# Fitting a minibinder to SecB

The binder covers an exposed strand of the preprotein translocase subunit SecB from Bacteroidales, along with the helix surface and loops beside it. This 64-residue minibinder pairs its second strand with the target's strand, rests its second helix alongside, and extends its tail toward the target's loops.

Target sequence: MAENNDNIQIRLTSVNEVSFMMSPGKVGDNVKPDAIQIGFSTQIQPDVDNDIFNMIFGTRYELDGDVVLESIYKFEFEVKDLRQFIVNNNQNITVKHIMPHLLNVAVGTMRGILVVKTAGTNFSKYPLPMIDVNQLNSNLSTQK

Starting binder: MLKFKDLIQKIEENASEIEKFAQEVIKDAFGSEWEALDARAKGYKDGSITITLEFMRPYKESDQ

Co-folded model of the target and the binder:
Amino acid sequence: MAENNDNIQIRLTSVNEVSFMMSPGKVGDNVKPDAIQIGFSTQIQPDVDNDIFNMIFGTRYELDGDVVLESIYKFEFEVKDLRQFIVNNNQNITVKHIMPHLLNVAVGTMRGILVVKTAGTNFSKYPLPMIDVNQLNSNLSTQK
Amino acid sequence: MLKFKDLIQKIEENASEIEKFAQEVIKDAFGSEWEALDARAKGYKDGSITITLEFMRPYKESDQ
């Protein structure tokens, strides 16, 4: 009976570009890091009947009030028994336990995409920020 | 498209749990220094949902 909390099975089944925009001429050679605003967006659409978790994940860089880079990708995850992680009637909707894992995959994948997409521009100086490993380590500790 | 009133009712019925979930996800995955610009859920009369999270901060030298 204890295996339900430790039995999270996630597969990344597809990653597809939704849109990409970059204005390299707006990021000069001497832009200070803190002049850049970096943001993330995620739109999730769980499909519990098919064990599919759709995530439209975006990142953007802003400078001087302008969006100078925006990258949006659709991630499709297969999550075994997805219904158990969605709390999960019309009156109380939350997603339990899996979102940090899914976001970690999405951010890591986006970081790799941006390495390729921004090569040869000044954007390559500003990789995506790192995930907070302390929270991930806490989750791993409770598995024992 | 469903009636606007029905959409608002469904959002209100779930808003506090979804906002709490969104804040926990941001904190858990990205850290407490990120500011949520948006944390919303949209419910539809057919029972489908979407959840939107948007958050931002200044880029830091330590991110390099």

Every structure and binding effect here is a computer prediction rather than a measurement. Each mutant is made from the best design so far and compared with it, and all changes are in the binder.

## Mutant 1

Binder Leu7 has no steady target contact, Glu17 touches target Thr94, and Met56 lies against target Gln37, Ile38, Gly39, Arg60 and Glu62. How would you characterise the binding outcome of p.Leu7Ile + p.Glu17Leu + p.Met56Glu?

Prediction: Improved binding in the model, and all three changes are carried forward. Glu56 forms a salt bridge with target Arg60, despite the like charge of target Glu62 nearby. Leu17 meets target Asn92 and Ile93, while Ile7 stays off the interface. The charge pairing plausibly helps, but no single change can be credited.

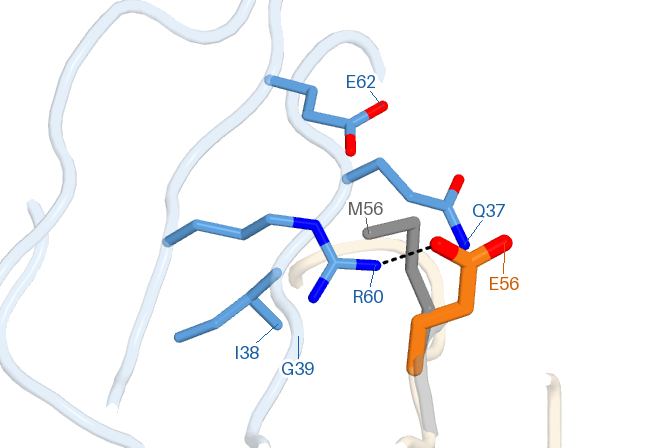
The p.Met56Glu site, with the old side chain gray, the new one orange, and target Gln37, Ile38, Gly39, Arg60 and Glu62 blue. Throughout, dashed lines are the polar contacts of just the one model drawn; some don't hold up in repeat predictions, and the text doesn't count them.

## Mutant 2

Binder Phe30 nestles among target Phe40, Leu103, Val107 and Ile131. Binder Arg57 makes backbone hydrogen bonds to target Gln37 and Ile38 and touches target Pro129. Does p.Phe30Ile + p.Arg57Lys still hold the target as well as before?

Prediction: No, it is expected to hold on less well and is set aside. Lys57 preserves arginine's contacts, but Ile30 reaches only target Ile131. The smaller side chain may underfill this hydrophobic patch, although the lysine could also contribute to the loss.

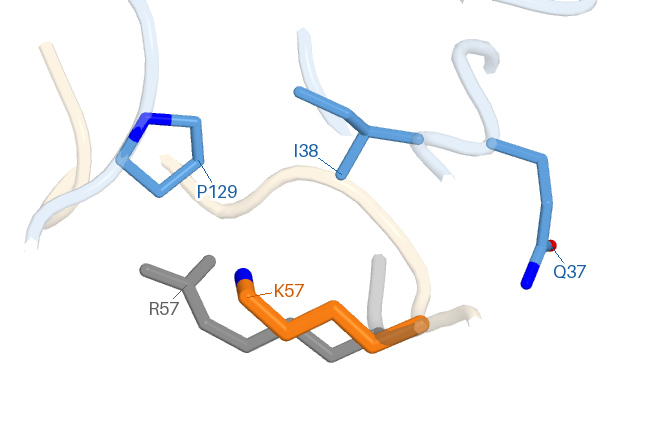
The p.Arg57Lys site with target Gln37, Ile38 and Pro129.

## Mutant 3

Lys27, in the binder's second helix, only grazes target Gln135. Judge p.Lys27Arg: does binding drop?

Prediction: No, computed binding holds steady, and Lys27 stays. Arg27 finds no lasting partner. Exchanging one positive side chain for another at the rim probably alters little.

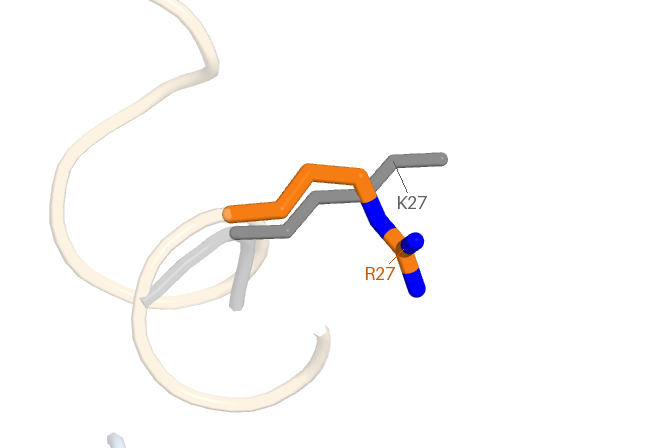
The p.Lys27Arg site, with no target residue close enough to draw.

## Mutant 4

Binder Ala41, in the first strand, touches target Ile93, and binder Ile51 pairs its backbone with target Ile44. In the tail, Tyr59 lies among target Pro33, Ile36, Ile38, Tyr61, Tyr126, Pro127 and Pro129, hydrogen bonding to the backbones of Ile36 and Pro127. What happens to binding with p.Ala41Glu + p.Ile51Arg + p.Tyr59Arg?

Prediction: Binding probably deteriorates sharply, and the mutant is discarded. It cannot be placed reliably on the target, so its contacts are unknown. Bringing charges into largely nonpolar surroundings is a likely cause, but their separate costs cannot be told apart.

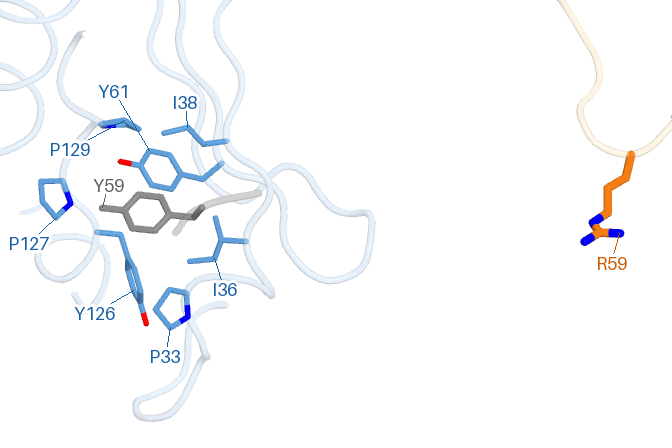
The p.Tyr59Arg change laid onto the earlier pose, with target Pro33, Ile36, Ile38, Tyr61, Tyr126, Pro127 and Pro129.

## Mutant 5

Arg57, late in the binder's second strand, rests on target Pro129 while its backbone bonds to target Gln37 and Ile38. Does p.Arg57His hold the target more tightly?

Prediction: Seemingly not; its modelled grip loosens greatly, and Arg57 stays. No dependable bound arrangement emerges. Histidine can make the same backbone bonds, so the loss suggests that arginine's reach or positive charge matters.

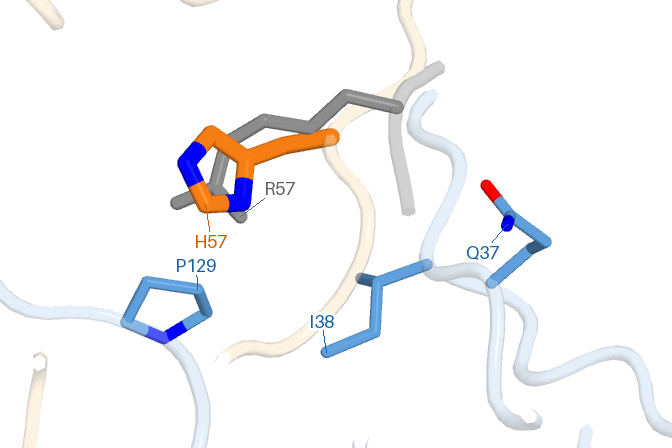
The p.Arg57His site with target Gln37, Ile38 and Pro129.

## Mutant 6

Binder Leu53, midway along the second strand, touches target Thr42 and pairs with its backbone. What's the likely effect of p.Leu53Ile?

Prediction: Likely no real change, so the design keeps leucine at this step. Ile53 makes the same contacts, as is reasonable for a nonpolar residue of equal size. Elsewhere, binder Ile49 loses touch with target Ile93.

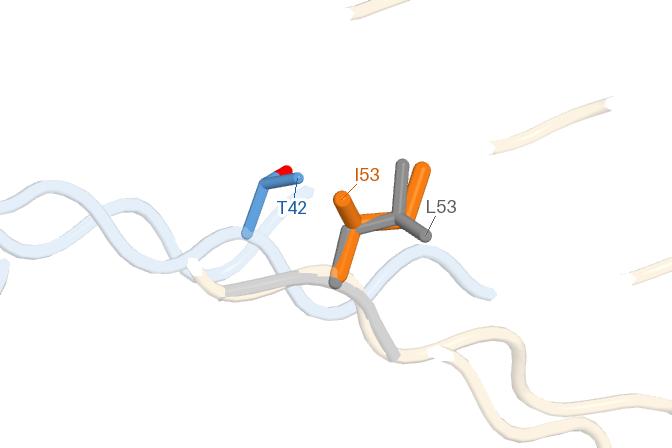
The p.Leu53Ile site with target Thr42.

## Mutant 7

Binder Ile49, early in the second strand, fits against target Pro46, Ile86, Asn88 and Ile93. How would you characterise the outcome of p.Ile49Asn?

Prediction: Impaired binding is expected, and Ile49 stays. Asn49 merely brushes target Ile44, Gln45 and Pro46. A polar amide is probably a poor substitute for a branched hydrocarbon on this mostly nonpolar surface.

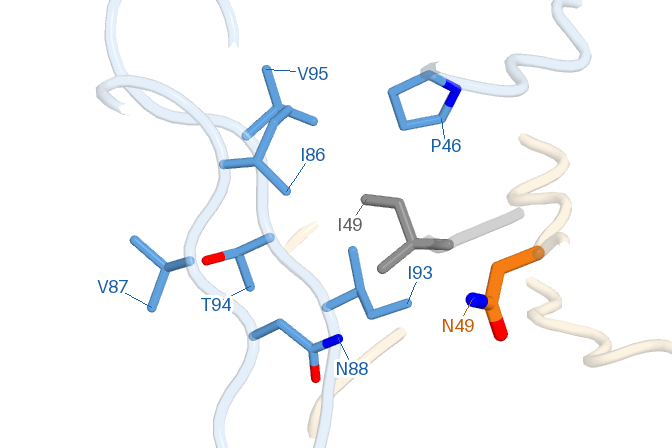
The p.Ile49Asn site with target residues including Pro46, Ile86, Asn88 and Ile93.

## Mutant 8

Neither Lys10 in the binder's first helix nor Ala36 in its first strand touches the target consistently. Does p.Lys10Leu + p.Ala36Leu still hold on as well as before?

Prediction: Yes, and even better in the model, so both changes are carried forward. Neither leucine makes steady target contact, though binder Phe21 now reaches target Lys96 and binder Gln64 reaches target Pro33. Direct contacts do not explain the gain. The leucines might help by steadying the binder's own fold.

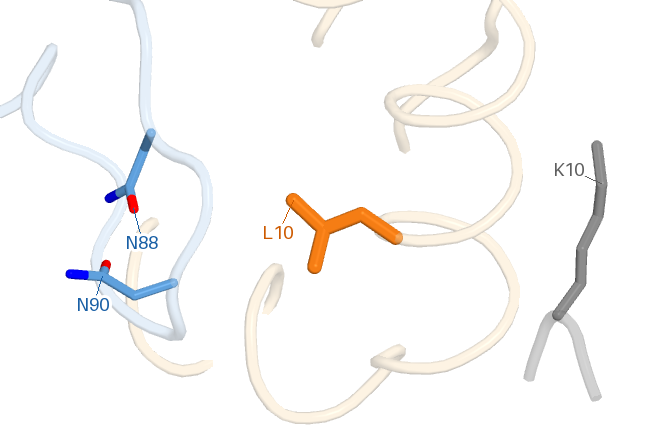
The p.Lys10Leu site with target Asn88 and Asn90, the old binder laid onto the new pose.

## Mutant 9

In the design now carrying Leu10 and Leu36, binder Leu53 still touches target Thr42 and pairs with its backbone. Judge p.Leu53Ile here: does binding drop?

Prediction: No, predicted binding climbs, and Ile53 is carried forward. Its own contacts match leucine's, but neighbouring Thr52 gains a hydrogen bond to target Gln43. Binder Phe21 and Phe30 release target Lys96 and Ile131, respectively. Isoleucine's preference for strands may help, yet the same change is neutral in mutant 6, so any benefit seems to depend on the surrounding sequence.

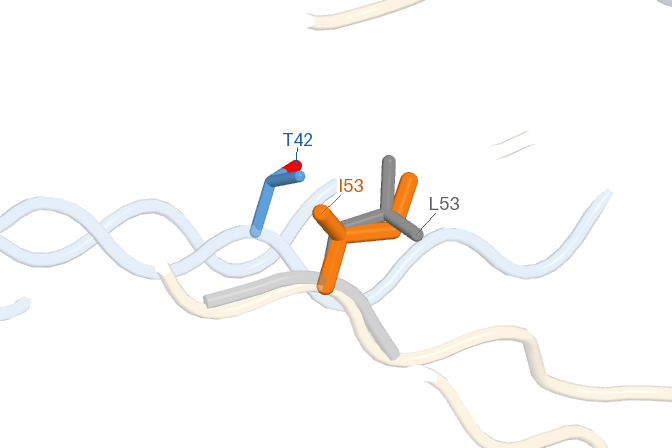
The p.Leu53Ile site beside target Thr42.

## Mutant 10

Phe30, in the binder's second helix, sits against target Phe40, Leu103 and Val107. What happens to binding when the binder carries p.Phe30Lys?

Prediction: Binding probably deteriorates severely, and Phe30 stays. Lys30 has no stable partner and the binder shifts, pulling its Phe21 off target Ile93 and Val95 and its Val25 off target Met99. Together with isoleucine's reduced contact in mutant 2, this suggests that the patch needs a large hydrophobic group to anchor the helix.

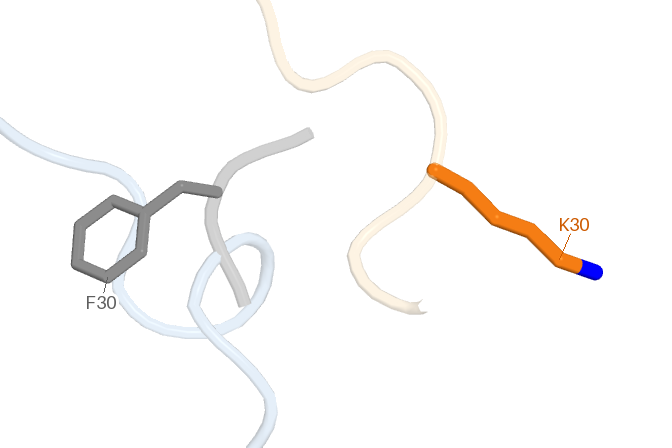
The p.Phe30Lys site, the old binder laid onto the new pose, with no target residue close enough to draw.

## Mutant 11

Ile8, in the binder's first helix, has no regular contact with the target. Does p.Ile8Val hold on more tightly?

Prediction: Seemingly not; its computed grip stays similar, and Ile8 stays. Val8 is also off the interface, where trimming a carbon probably matters little. A salt bridge appears between binder Glu24 and target Lys96 without evident benefit.

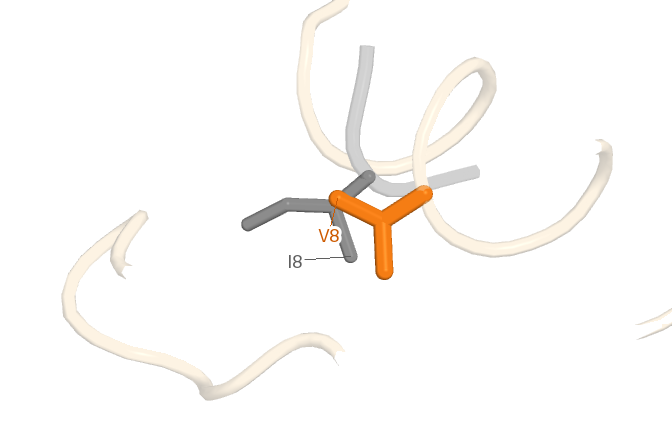
The p.Ile8Val site, with no target residue near enough to show.

## Mutant 12

Binder Glu54 lies against target Ser41. Further along the strand, Arg57 touches target Pro129 and pairs with the backbone of target Ile38. What's the likely effect of p.Glu54Leu + p.Arg57Ala?

Prediction: Likely a large loss in binding, so neither change is kept. Leu54 still meets target Ser41, and Ala57 keeps the backbone pairing but no longer reaches target Pro129. In the tail, Tyr59, Asp63 and Gln64 lose contact with target Tyr61, Pro129 and Lys125, respectively. Arginine may help position the tail, though a cost from removing Glu54 cannot be excluded.

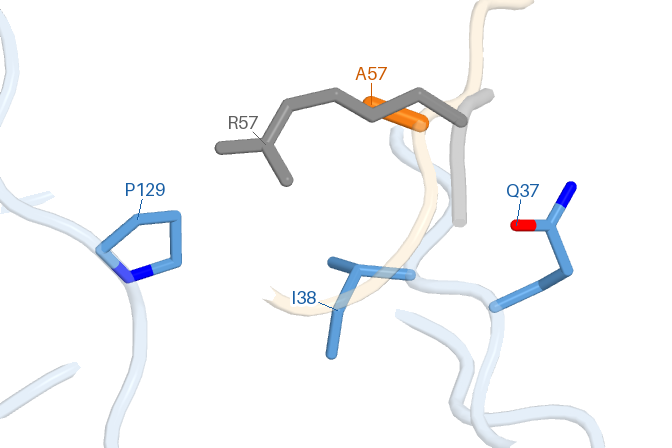
The p.Arg57Ala site with target Gln37, Ile38 and Pro129.

## Mutant 13

Met1, at the binder's amino terminus, has no settled target contact. How would you characterise the outcome of p.Met1His?

Prediction: Essentially unchanged binding is expected, and Met1 stays. His1 finds no lasting partner either, so this end of the chain probably contributes little.

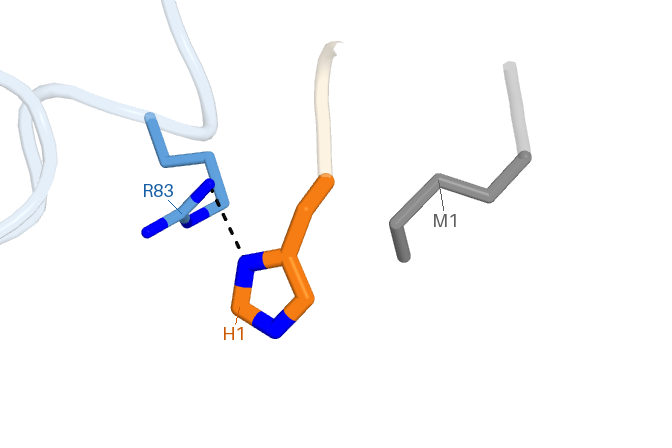
The p.Met1His site with target Arg83, the old binder laid onto the new pose.

## Mutant 14

Binder Ile49 touches target Pro46. In the tail, Asp63 touches target Pro129, while Gln64 meets target Pro33 and hydrogen bonds to the backbone of target Lys125. Does p.Ile49Leu + p.Asp63Leu + p.Gln64Leu still hold on as well as before?

Prediction: No, it is modelled to hold on far less well and is discarded. Leu49 only skims target Ile44, Gln45 and Pro46, Leu63 has no steady partner, and Leu64 just grazes target Met130. Leucine cannot make side-chain hydrogen bonds in the tail, and its shape may fit position 49 poorly. Either or both could account for the loss.

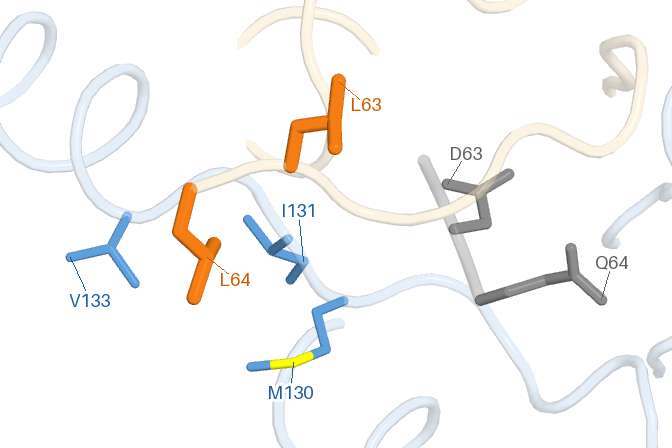
The p.Asp63Leu + p.Gln64Leu sites with target Met130, Ile131 and Val133, the old binder laid onto the new pose.

## Mutant 15

Leu17, in the binder's second helix, leans on the target loop at Gln91, Asn92 and Ile93. Judge p.Leu17Gln: does binding drop?

Prediction: No, predicted binding holds steady, and Leu17 stays. Gln17 makes only glancing contact with target Gln91 and Asn92, and binder Phe21 leaves target Ile93. Leucine's packing here therefore seems dispensable, a reason for caution in crediting it for mutant 1.

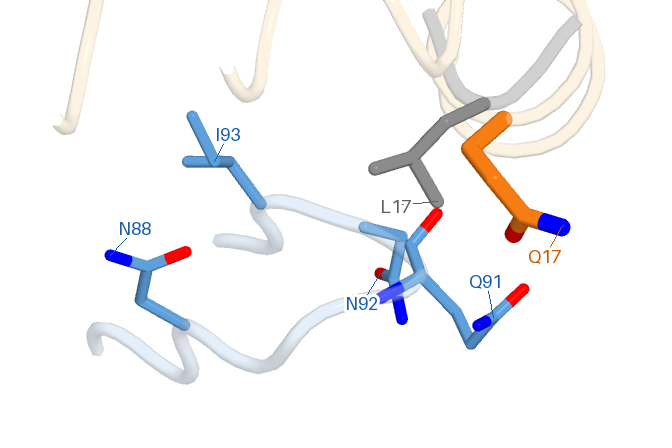
The p.Leu17Gln site with target Asn88, Gln91, Asn92 and Ile93.

## Mutant 16

In the binder's helices, Ile11 touches target Ile93 and Lys20 hydrogen bonds to target Asn92. Binder Arg57 engages target Ile38 and Pro129. What happens to binding with p.Ile11Trp + p.Lys20Gly + p.Arg57Trp?

Prediction: Binding probably deteriorates greatly, and none of the changes is kept. Trp11 touches target Ile93 and hydrogen bonds to target Asn92, Gly20 loses contact, and Trp57 retains arginine's partners while adding a backbone bond to target Gln37. However, the binder shifts, separating its Phe30, Trp34 and Glu56 from target Phe40, Ile38 and Arg60, respectively. The bulky rings or a helix-weakening glycine could be responsible.

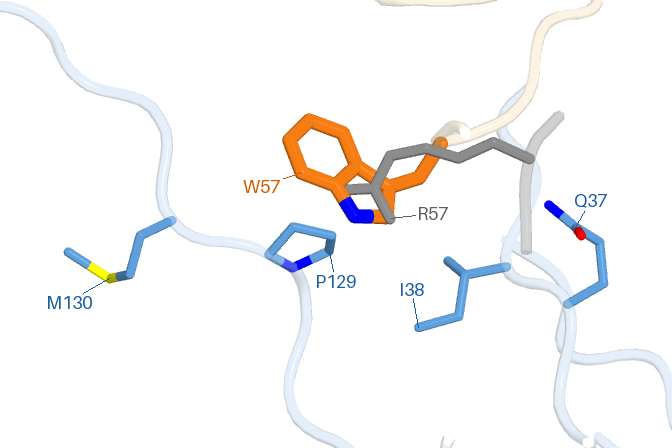
The p.Arg57Trp site with target Gln37, Ile38, Pro129 and Met130.

## Mutant 17

Binder Arg57 pairs its backbone with target Ile38 and lies against target Pro129. Does p.Arg57Ile hold the target more tightly?

Prediction: Seemingly not; its computed grip loosens drastically, and Arg57 stays. The model gives no trustworthy placement for this mutant. Isoleucine suits strands, so strand preference alone appears insufficient. As with histidine, the missing feature may be arginine's long, charged side chain.

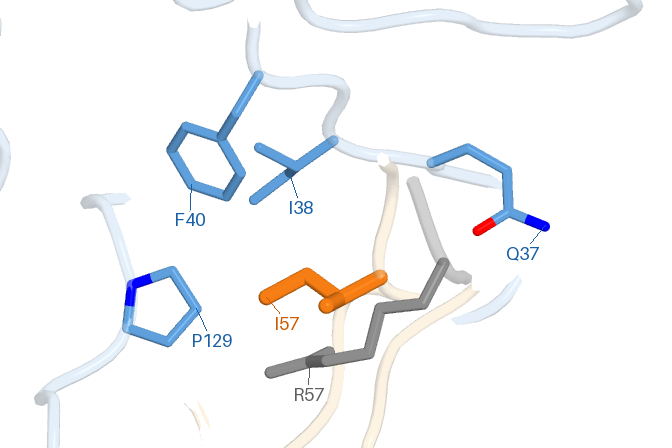
The p.Arg57Ile site with target Gln37, Ile38, Phe40 and Pro129.

## Mutant 18

Binder Leu17 touches target Gln91, Asn92 and Ile93. In the binder's loops, Trp34 covers target Ile38, Phe40 and Pro129, and Lys60 brushes target Pro33. What's the likely effect of p.Leu17Gly + p.Trp34Tyr + p.Lys60Met?

Prediction: Likely no real change, so the best design so far stands. Gly17 scarcely reaches target Asn92, Tyr34 keeps only target Phe40, and Met60 still brushes target Pro33. A smaller aromatic ring may suffice at position 34, although new contacts, such as binder Ile49 with target Ile93, could mask a cost.

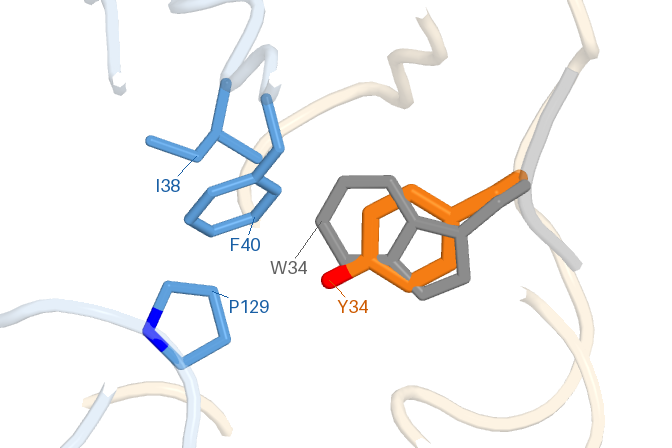
The p.Trp34Tyr site with target Ile38, Phe40 and Pro129.

## What this target wants from a binder

The best design overall is mutant 9, which is predicted to bind far better than the start. It carries p.Leu7Ile + p.Lys10Leu + p.Glu17Leu + p.Ala36Leu + p.Leu53Ile + p.Met56Glu.

Final binder: MLKFKDIIQLIEENASLIEKFAQEVIKDAFGSEWELLDARAKGYKDGSITITIEFERPYKESDQ

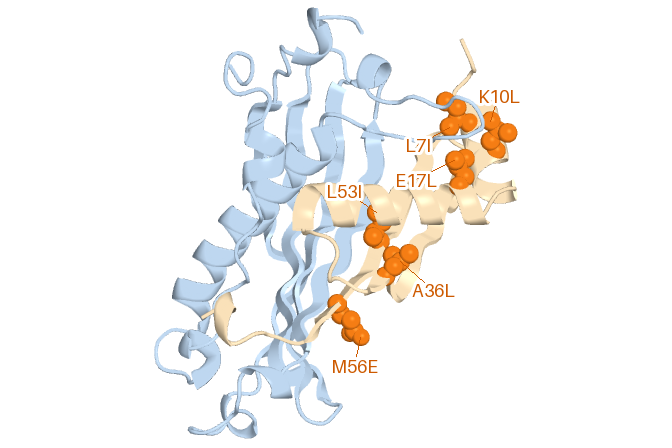
The whole final complex, with the target pale blue, the binder pale orange, and side chains that differ from the start as orange spheres.

The predictions favor a binder that extends the target's sheet. In the confidently modelled final interface, binder Ile51, Ile53, Phe55 and Arg57 pair their backbones with target Ile44, Thr42, Phe40 and Ile38, respectively.

Single changes give the clearest side-chain preferences. Binder position 30 favors a large hydrophobic ring against target Phe40, Leu103 and Val107, and position 49 favors nonpolar isoleucine beside target Pro46. Position 57 favors arginine beside target Pro129: every mutant replacing it fares worse, although the contacts do not fully explain why. Isoleucine at position 53 matches or beats leucine, depending on the background.

Combined changes give less certain support for binder Tyr59 among the target's prolines, isoleucines and tyrosines, for Glu56 opposite target Arg60, for polar residues at 63 and 64, and for leucines at 10 and 36. Binder positions 1, 8, 17 and 27 tolerate the substitutions tried. The predictions argue against putting charged or polar groups on the hydrophobic patches, replacing Arg57, or making the tip of the tail greasy.